# Fitting two helices to a DUF2914 domain

The binding site on this DUF2914 domain-containing protein poses a problem of mixed chemistry. Its strands and loops expose hydrophobic side chains among positively charged ones, so a binder has to cover oily patches while leaving the charges either a partner or access to water.

The target sequence: MKMIAMLIGLSLGVAAWAQAPADPMKTGSAVTTVKVERMVAATGVKDREPVGEAATFDAGLFRVYCWSLVRAESVPAAIKHAWHLDGKKVSEIPLAINYARTRTWSSKAVRAGNWKVSAVTEAGEVLSSVSFTVTAAPAQ

The starting design, a 78-residue minibinder with two helices: NEEDEEEKRGLIEYLEILIMDLERIREEIEIVEERIREEPDPEDEEELQRLKNEEREVKKDIKDVIEKIREIEERMNQ

Modelled complex:
Amino acid sequence: MKMIAMLIGLSLGVAAWAQAPADPMKTGSAVTTVKVERMVAATGVKDREPVGEAATFDAGLFRVYCWSLVRAESVPAAIKHAWHLDGKKVSEIPLAINYARTRTWSSKAVRAGNWKVSAVTEAGEVLSSVSFTVTAAPAQ
Amino acid sequence: NEEDEEEKRGLIEYLEILIMDLERIREEIEIVEERIREEPDPEDEEELQRLKNEEREVKKDIKDVIEKIREIEERMNQ
Repeated sequence: MKMIAMLIGLSLGVAAWAQAPADPMKTGSAVTTVKVERMVAATGVKDREPVGEAATFDAGLFRVYCWSLVRAESVPAAIKHAWHLDGKKVSEIPLAINYARTRTWSSKAVRAGNWKVSAVTEAGEVLSSVSFTVTAAPAQ
Repeated sequence: NEEDEEEKRGLIEYLEILIMDLERIREEIEIVEERIREEPDPEDEEELQRLKNEEREVKKDIKDVIEKIREIEERMNQ
């Protein structure tokens, strides 16, 4: 077995060094490494898939899920779900992206109002958004 | 005024929900932590991280709601 060929492919240094990762000219590229393929609001998640997808929920539900399917050109990566209520950001929830296609989600206890969840990069670029309404419970 | 009273009432109701939700989350954390102690599993570790994120978020929301209630009460005392 020719182990020396694998040693000369000593990719140890090549992986970190030959890509010129310290070269600042790559930092200005317009290439996006993360995209959101699908993003939905839902009543839950089962077997890593959304259940009860909707754009309107009753406040009696108490908790709404935001599910997203994320494509990454290289992993590990990260995004955040930024949750807004009536135009005001109330939360940012970090999500790890460990696969080229990652199913990931966040959830929050909700109250009546107009909600929006944005998938954003660590740099703050908005990749996708989903809006939903939580309706107030009827009077008694 | 009446608008302030209604806003305060809604926030108190929400606060009660948040407190109950925090108790649920903490109980679920204990359950998952026990499963991991019995047998480490990547899916359980992922669930634990989600629950800890939820706990952090609910604790922050509780703090924010309490502060907003205090601001309304201060306004009403003028």

Each round makes a few replacements in the template, meaning the best design so far. All structures and outcomes here come from computation, and none from laboratory measurement. Residues belong to the binder unless marked as the target's.

## Helix 2 and the target's strands

Round 1 changes Leu18 to Phe, Asn53 to Gln and Glu57 to Asp. Leu18 and Asn53 only graze the target, whereas Glu57 hydrogen-bonds to target Ser91, rests on its Ile93 and forms a salt bridge with its Lys108. The modelled interface deteriorates sharply. No reliable pose emerges, so the cause is unclear.

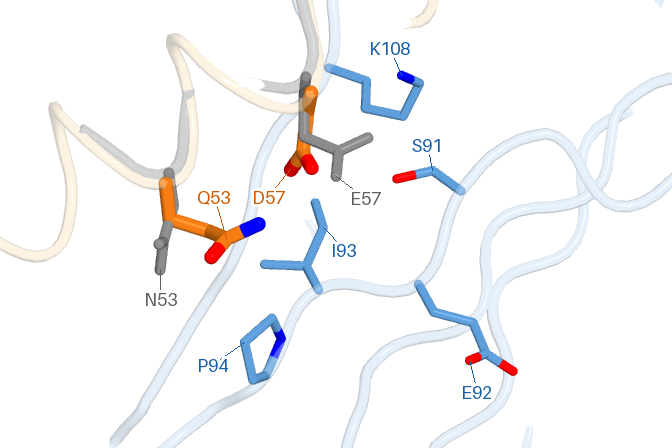
Glu57 to Asp and Asn53 to Gln on the template's pose, with old side chains gray, new ones orange and target residues, including Ile93 and Lys108, blue. These views use one predicted model apiece and draw its polar contacts as dashes; the description keeps to bonds found in a majority of the models.

Round 2 tries Glu46 to Asp, Arg50 to Met and Lys68 to Arg. Glu46 pairs with target Arg48, Arg50 lies near that same charge and against target Trp105, and Lys68 has no lasting contact. The modelled interface deteriorates. In a shifted pose, Asp46 hydrogen-bonds to target Tyr99 and Met50 meets target Leu95, Thr104 and Trp105. These gains may not repay the lost salt bridge.

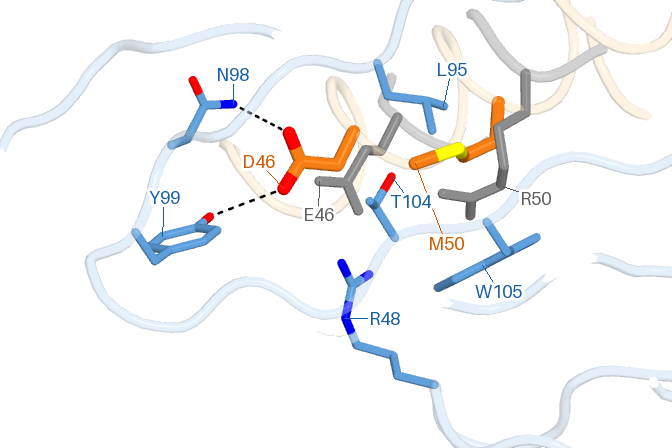
Arg50 to Met and Glu46 to Asp, with target Arg48, Tyr99 and Trp105.

In round 3, the replacements are Ile17 to Leu, Glu46 to Arg and Glu54 to Lys. The old residues contact target Phe62, Arg48 and Ser107, respectively. A large deterioration follows, and the binder cannot be placed with confidence. Turning two acids into bases plausibly causes repulsion from this positive surface.

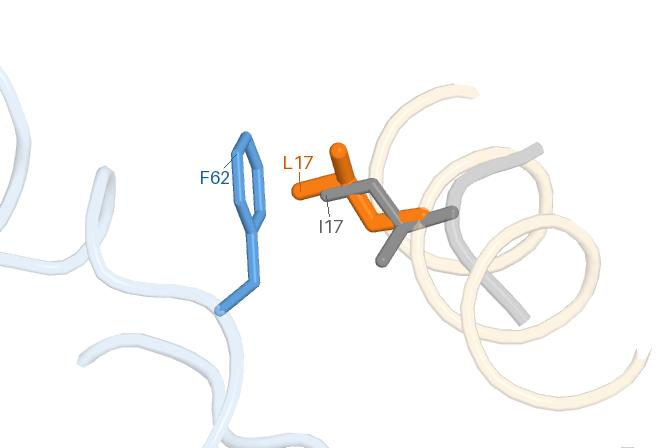
Ile17 to Leu on the template's pose, beside target Phe62.

## Helix 1 and the loop around target Arg111

Round 4 combines Tyr14 to Leu, Asp21 to Val and Arg50 to Phe. Tyr14 lies against target Arg111 and hydrogen-bonds to the backbone of target Ala109; Asp21 pairs with target Arg63, and Arg50 covers target Trp105. The modelled interface deteriorates severely, leaving no dependable pose. Losing polar contacts on helix 1 could be responsible, though the three effects cannot be separated.

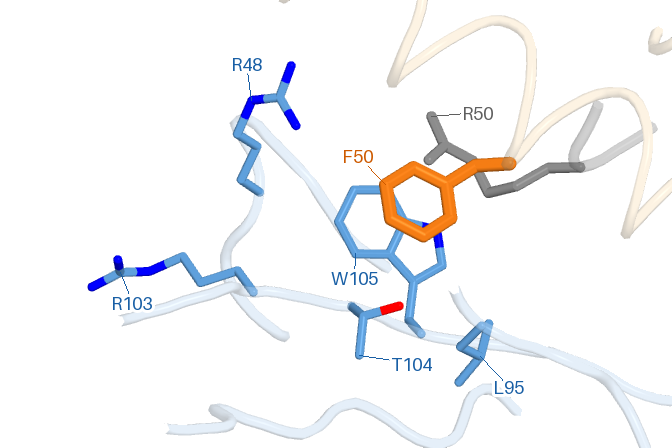
Arg50 to Phe, with target Arg48, Leu95 and Trp105.

Round 5 changes Tyr14 to Asp, at the contact with target Ala109 and Arg111, and the unengaged Lys68 to Tyr. Here the modelled interface deteriorates. The pose shifts, Asp14 and Tyr68 merely brush target Phe62 and Arg111, respectively, and Asp21 loses its salt bridge. The ring at position 14 may help hold helix 1 in place.

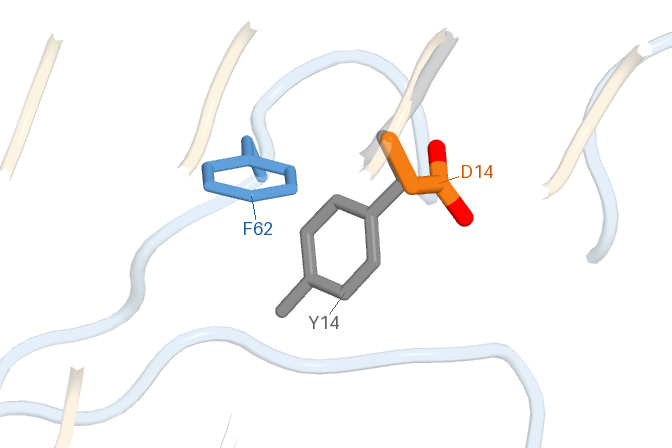
Tyr14 to Asp near target Phe62, with the template overlaid on the variant's pose.

Round 6 brings Tyr14 to Trp, Arg24 to Tyr and Glu57 to Tyr. Tyr14 sits on target Arg111, Arg24 is near the like charge of target Arg63, and Glu57 pairs with target Lys108. The result is a deterioration, with the binder in a different pose. Trp14 now contacts target Val90, Ser91 and Lys108, Tyr24 meets target Arg63 and Tyr65, and Tyr57 rests on target Pro94. Perhaps the original arrangement cannot accommodate these bulky rings together.

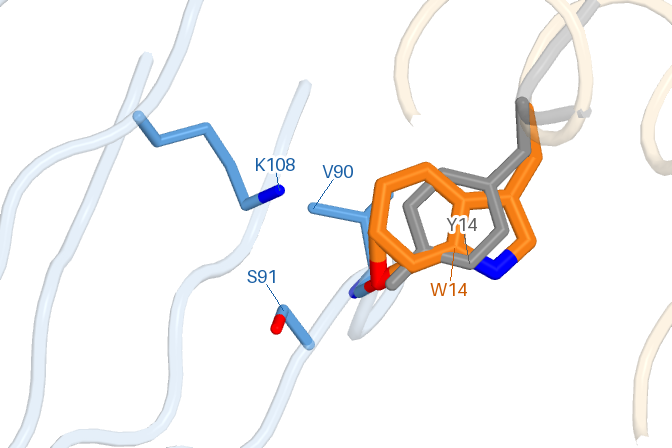
Tyr14 to Trp by target Val90, Ser91 and Lys108, with the template overlaid on the variant's pose.

## The middle of helix 2

Round 7 changes Asp41 to Thr, Glu54 to Ile and Asn77 to Gln. Only Glu54 has a steady partner, hydrogen-bonding to target Ser107. The modelled interface deteriorates greatly. The binder shifts, Ile54 only skims target Arg63, and Glu46 loses its salt bridge to target Arg48. In this template, the hydrogen bond may help position helix 2.

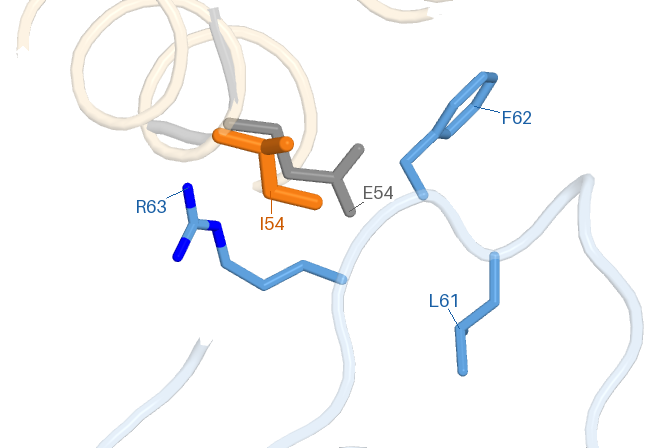
Glu54 to Ile near target Phe62 and Arg63, with the template overlaid on the variant's pose.

Round 8 tries Ile17 to Val, Asp41 to Thr and Glu57 to Ala. Ile17 touches target Phe62, Asp41 sits free in the binder's loop, and Glu57 engages target Ser91, Ile93 and Lys108. The modelled interface improves, and all three replacements enter the template.

Val17 and Ala57 keep the contacts with target Phe62 and Ile93. Glu46 trades target Arg48 for target Tyr99, Asn53 hydrogen-bonds to the backbone of target Pro94, and Arg50 no longer crowds target Arg48. A small residue at 57 may let the helix settle better, although no variant tests it alone.

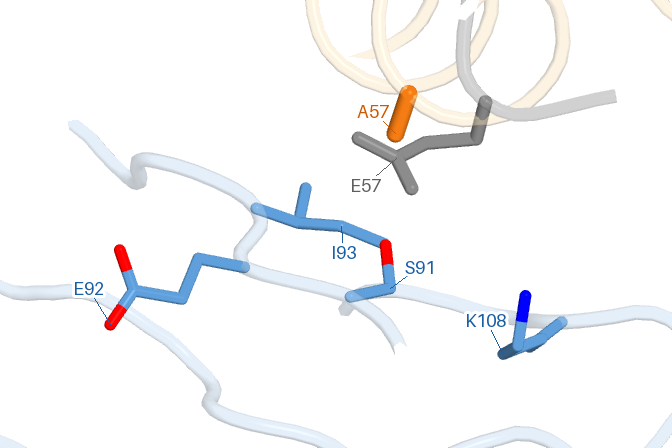
Glu57 to Ala, with target Ser91, Ile93 and Lys108.

## Around target Arg63

Round 9 changes Arg24 to Asp and Glu28 to Asp. Arg24 is close to target Arg63, which Glu28 only just reaches. The modelled interface is essentially unchanged, and the template stays. Neither aspartate finds a steady partner, so relieving the like-charge pairing creates no new attraction at either position.

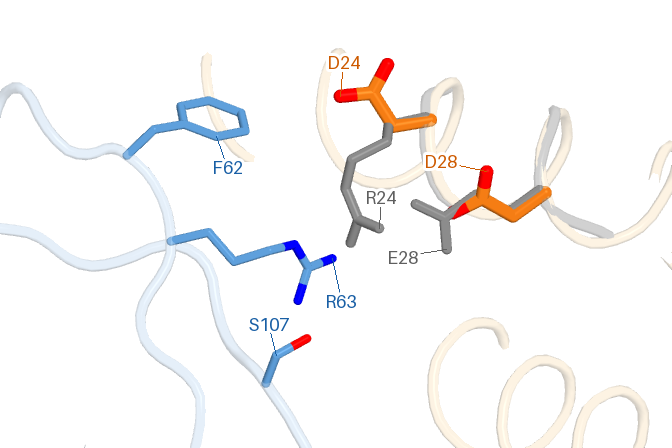
Arg24 to Asp and Glu28 to Asp, with target Phe62 and Arg63.

Round 10 takes Ile25 to Thr, Glu30 to Ala and the binder's own Lys63 to Leu. None has a lasting target contact beforehand. The modelled interface improves, and the set is carried forward. Thr25 hydrogen-bonds to target Arg63, Met20 and Asp21 settle against target Phe62, and Asp21 bonds to the backbone of target Ala109. The new hydroxyl is the most direct explanation, but the other replacements could help by stabilizing the helices.

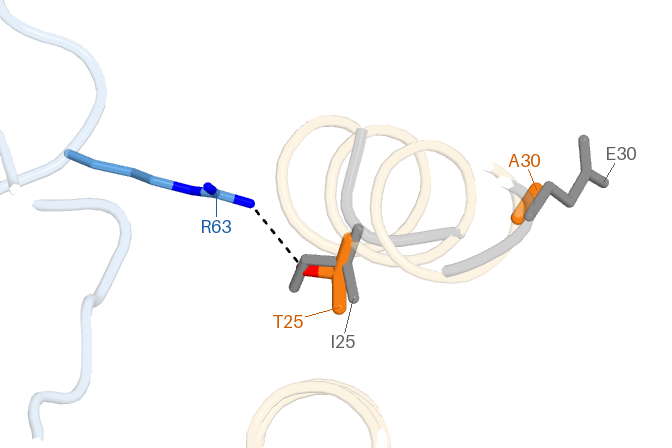
Ile25 to Thr and Glu30 to Ala, with target Arg63.

## Across the sheet, from target Ile93 to Tyr99

Round 11 pairs Glu47 to Asp with Glu54 to Ile. Glu47 grazes target Trp105, while Glu54 lies on target Ser106 and hydrogen-bonds to target Ser107. This time the modelled interface improves, and both join the template. Asp47 forms a salt bridge with target Arg48, and Ile54 nestles against target Ile93 and Ser106. The same isoleucine was part of round 7's large deterioration, so its value seems to depend on its surroundings, perhaps Ala57 or Asp47.

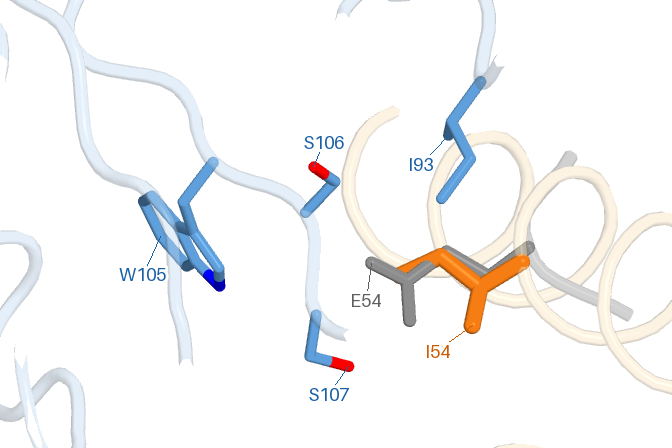
Glu54 to Ile, with target Ile93, Ser106 and Ser107.

Round 12 changes Asp21 to Thr, Glu28 to Leu and Glu46 to Gln. By now Asp21 and Glu28 both form salt bridges with target Arg63, and Glu46 hydrogen-bonds to target Asn98 and Tyr99. The modelled interface deteriorates sharply, with no trustworthy pose. Removing three negative charges probably spoils the match to this basic surface.

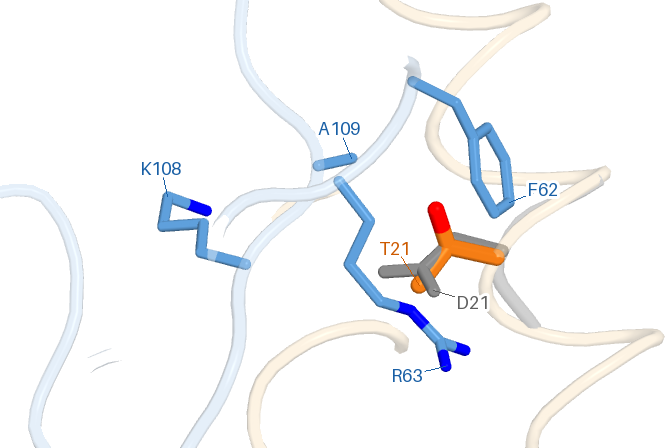
Asp21 to Thr on the template's pose, with target Phe62, Arg63 and Ala109.

Round 13 tests Arg24 to Ile with Glu46 to Gln. Arg24 leans on target Phe62 and Arg63, and Glu46 holds target Asn98 and Tyr99. The deterioration is large. The binder adopts another pose, with Ile24 on target Ile93 and Gln46 unpartnered. Either the arginine's packing or the acid's hydrogen bonds may have been fixing its orientation.

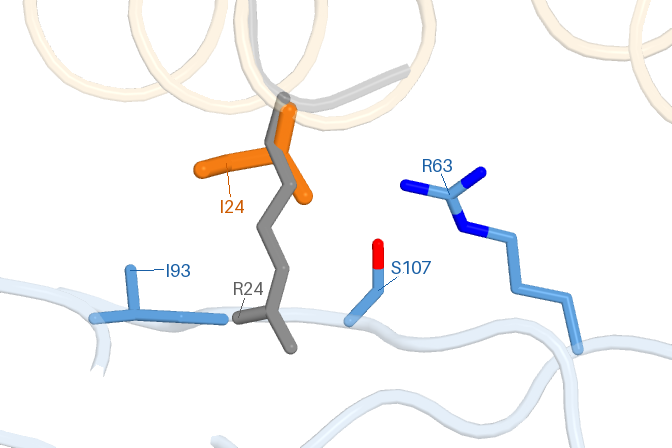
Arg24 to Ile with target Arg63, Ile93 and Ser107, the template overlaid on the variant's pose.

In round 14, the changes are Arg24 to Ala, Arg50 to Ser and Asp61 to Asn. Arg24 contacts target Phe62 and Arg63, Arg50 covers target Leu95 and Trp105, and Asp61 pairs with target Lys108. The modelled interface deteriorates severely, and the pose becomes uncertain. Arginine offers a long packing surface as well as a charge, and short side chains probably cannot supply that.

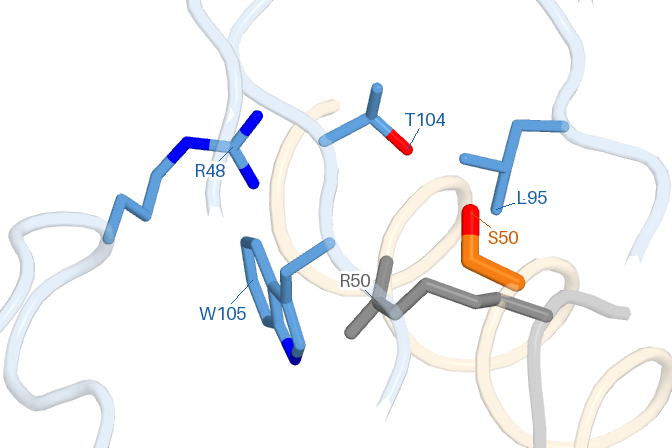
Arg50 to Ser, with target Arg48, Leu95 and Trp105.

## The flanks of the interface

Round 15 changes Glu6 to Arg, Leu18 to Met and Val58 to Ala. Leu18 brushes target Ala109, and the others have no steady contact. The modelled interface improves, so all three are kept. Met18 now sits against target Ala109, although Asp21 loses its hydrogen bond to that residue's backbone. Flexible methionine may fit here better, but indirect effects from Arg6 and Ala58 remain possible.

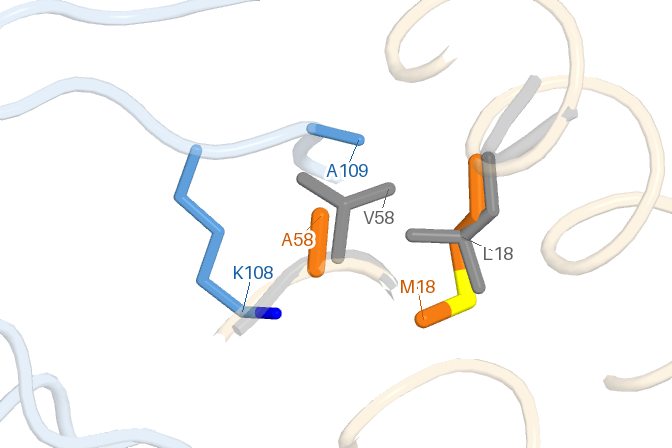
Leu18 to Met and Val58 to Ala, with target Lys108 and Ala109.

Round 16 tries Glu28 to Gln, Glu46 to Val and Ala57 to Asp, at contacts with target Arg63, Tyr99 and Ile93, respectively. The modelled interface deteriorates greatly. In a shifted pose, Asp57 gains a hydrogen bond to target Ser91 and a salt bridge to target Lys108, but Gln28 and Val46 make only glancing contacts. The new bonds apparently cannot offset what is lost.

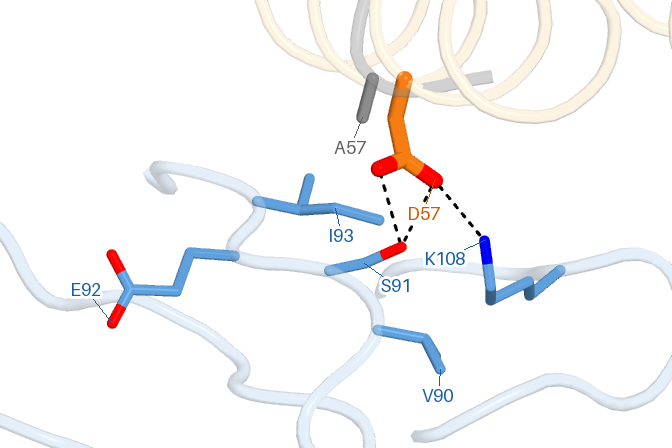
Ala57 to Asp, with target Ser91, Ile93 and Lys108.

Round 17 combines Gly10 to Arg, Glu28 to Tyr and Glu46 to Ser. Gly10 skims target Arg111, Glu28 pairs with target Arg63, and Glu46 bonds to target Tyr99. Again the modelled interface deteriorates sharply, and no pose is convincing. Losing two acids while adding a base near a target arginine is a plausible cause.

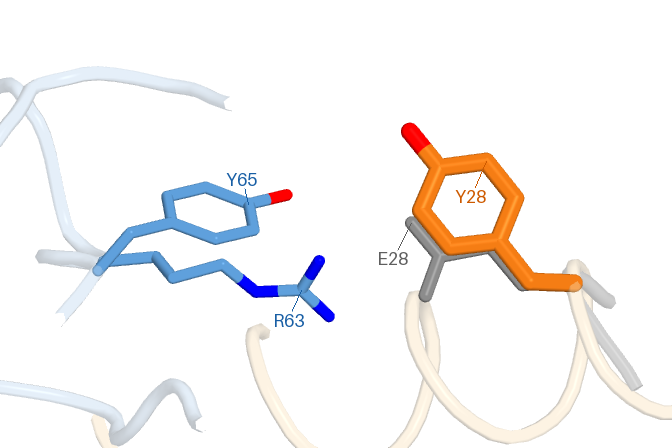
Glu28 to Tyr on the template's pose, with target Arg63 and Tyr65.

Round 18 changes Glu43 to Ile, Glu46 to Asp and Ile54 to Val. Glu43 grazes target Arg48, Glu46 holds target Tyr99, and Ile54 touches target Ile93 and Ser106. The modelled interface holds about level, and the template is retained. Ile43 remains marginal, Asp46 hydrogen-bonds to target Asn98 and Tyr99, and Val54 keeps only target Ser106. Preserving an acid at 46 and a branched hydrophobic residue at 54 may explain the tolerance.

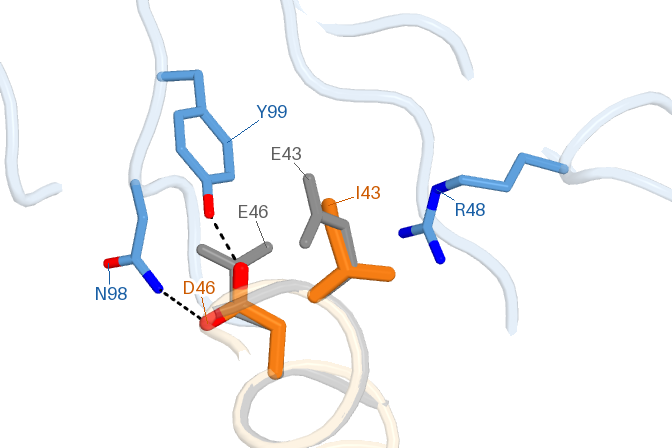
Glu46 to Asp and Glu43 to Ile by target Arg48, Asn98 and Tyr99, with the template overlaid on the variant's pose.

Round 19 makes Tyr14 to Phe and Asp61 to Asn. Tyr14 lies along target Ala109, Val110 and Arg111 with a hydrogen bond to the backbone, while Asp61 engages target Ser91 and Lys108. The modelled interface scarcely changes, and neither replacement is adopted. Phe14 keeps the packing without the hydrogen bond, suggesting that the ring matters most. Asn61 hydrogen-bonds to target Lys108 in place of the salt bridge.

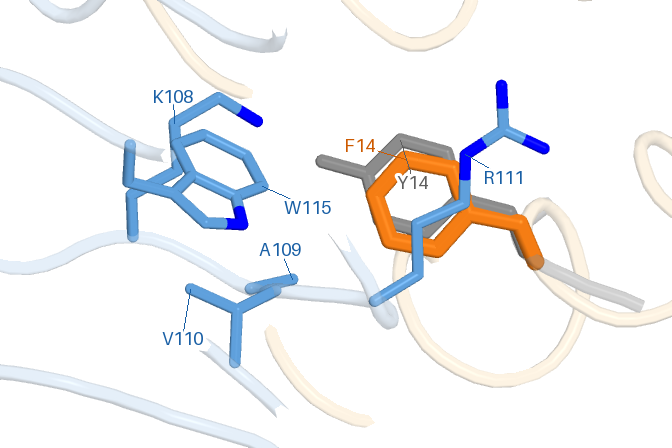
Tyr14 to Phe, with target Ala109, Val110 and Arg111.

## The whole interface

The best design overall is the template from round 15: NEEDEREKRGLIEYLEVMIMDLERTREEIAIVEERIREEPTPEDEEDLQRLKNIERAAKKDILDVIEKIREIEERMNQ

It carries the replacements from rounds 8, 10, 11 and 15. Its modelled interface is greatly improved over the start and is predicted with confidence.

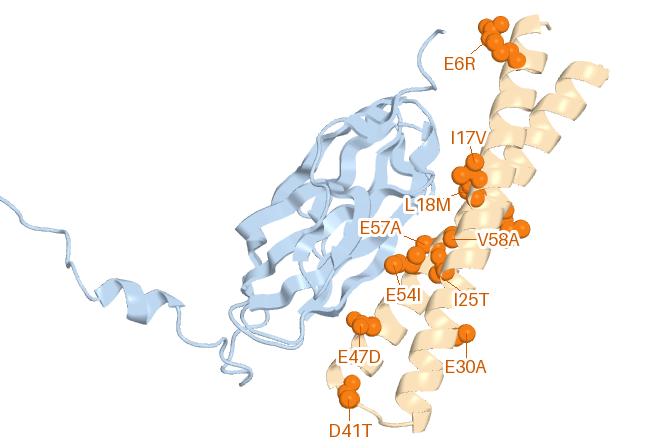
The final complex, with the target pale blue, the binder pale orange and side chains that differ from the start as orange spheres.

## What this target wants

On helix 1, the predictions favor Tyr or Phe at 14 against target residues 109 to 111, Val17 and Met20 on target Phe62, and Met18 on target Ala109. They also favor surrounding target Arg63 with the acids Asp21 and Glu28 and the hydroxyl of Thr25.

On helix 2, they favor an acid at 46 for target Tyr99 and Asp47 for target Arg48. Arg50 covers target Leu95 and Trp105 despite the like charge nearby, and Asn53 bonds to the backbone of target Pro94. Ile or Val at 54 and a small Ala57 suit the patch around target Ile93 and Ser106, while Asp or Asn at 61 partners target Lys108.

The predictions argue against stripping away the interface acids, losing the ring at 14, adding several bulky rings at once, or shortening Arg24 and Arg50 together. Because every round changes more than one residue, these preferences are best read as a set of contacts that work together.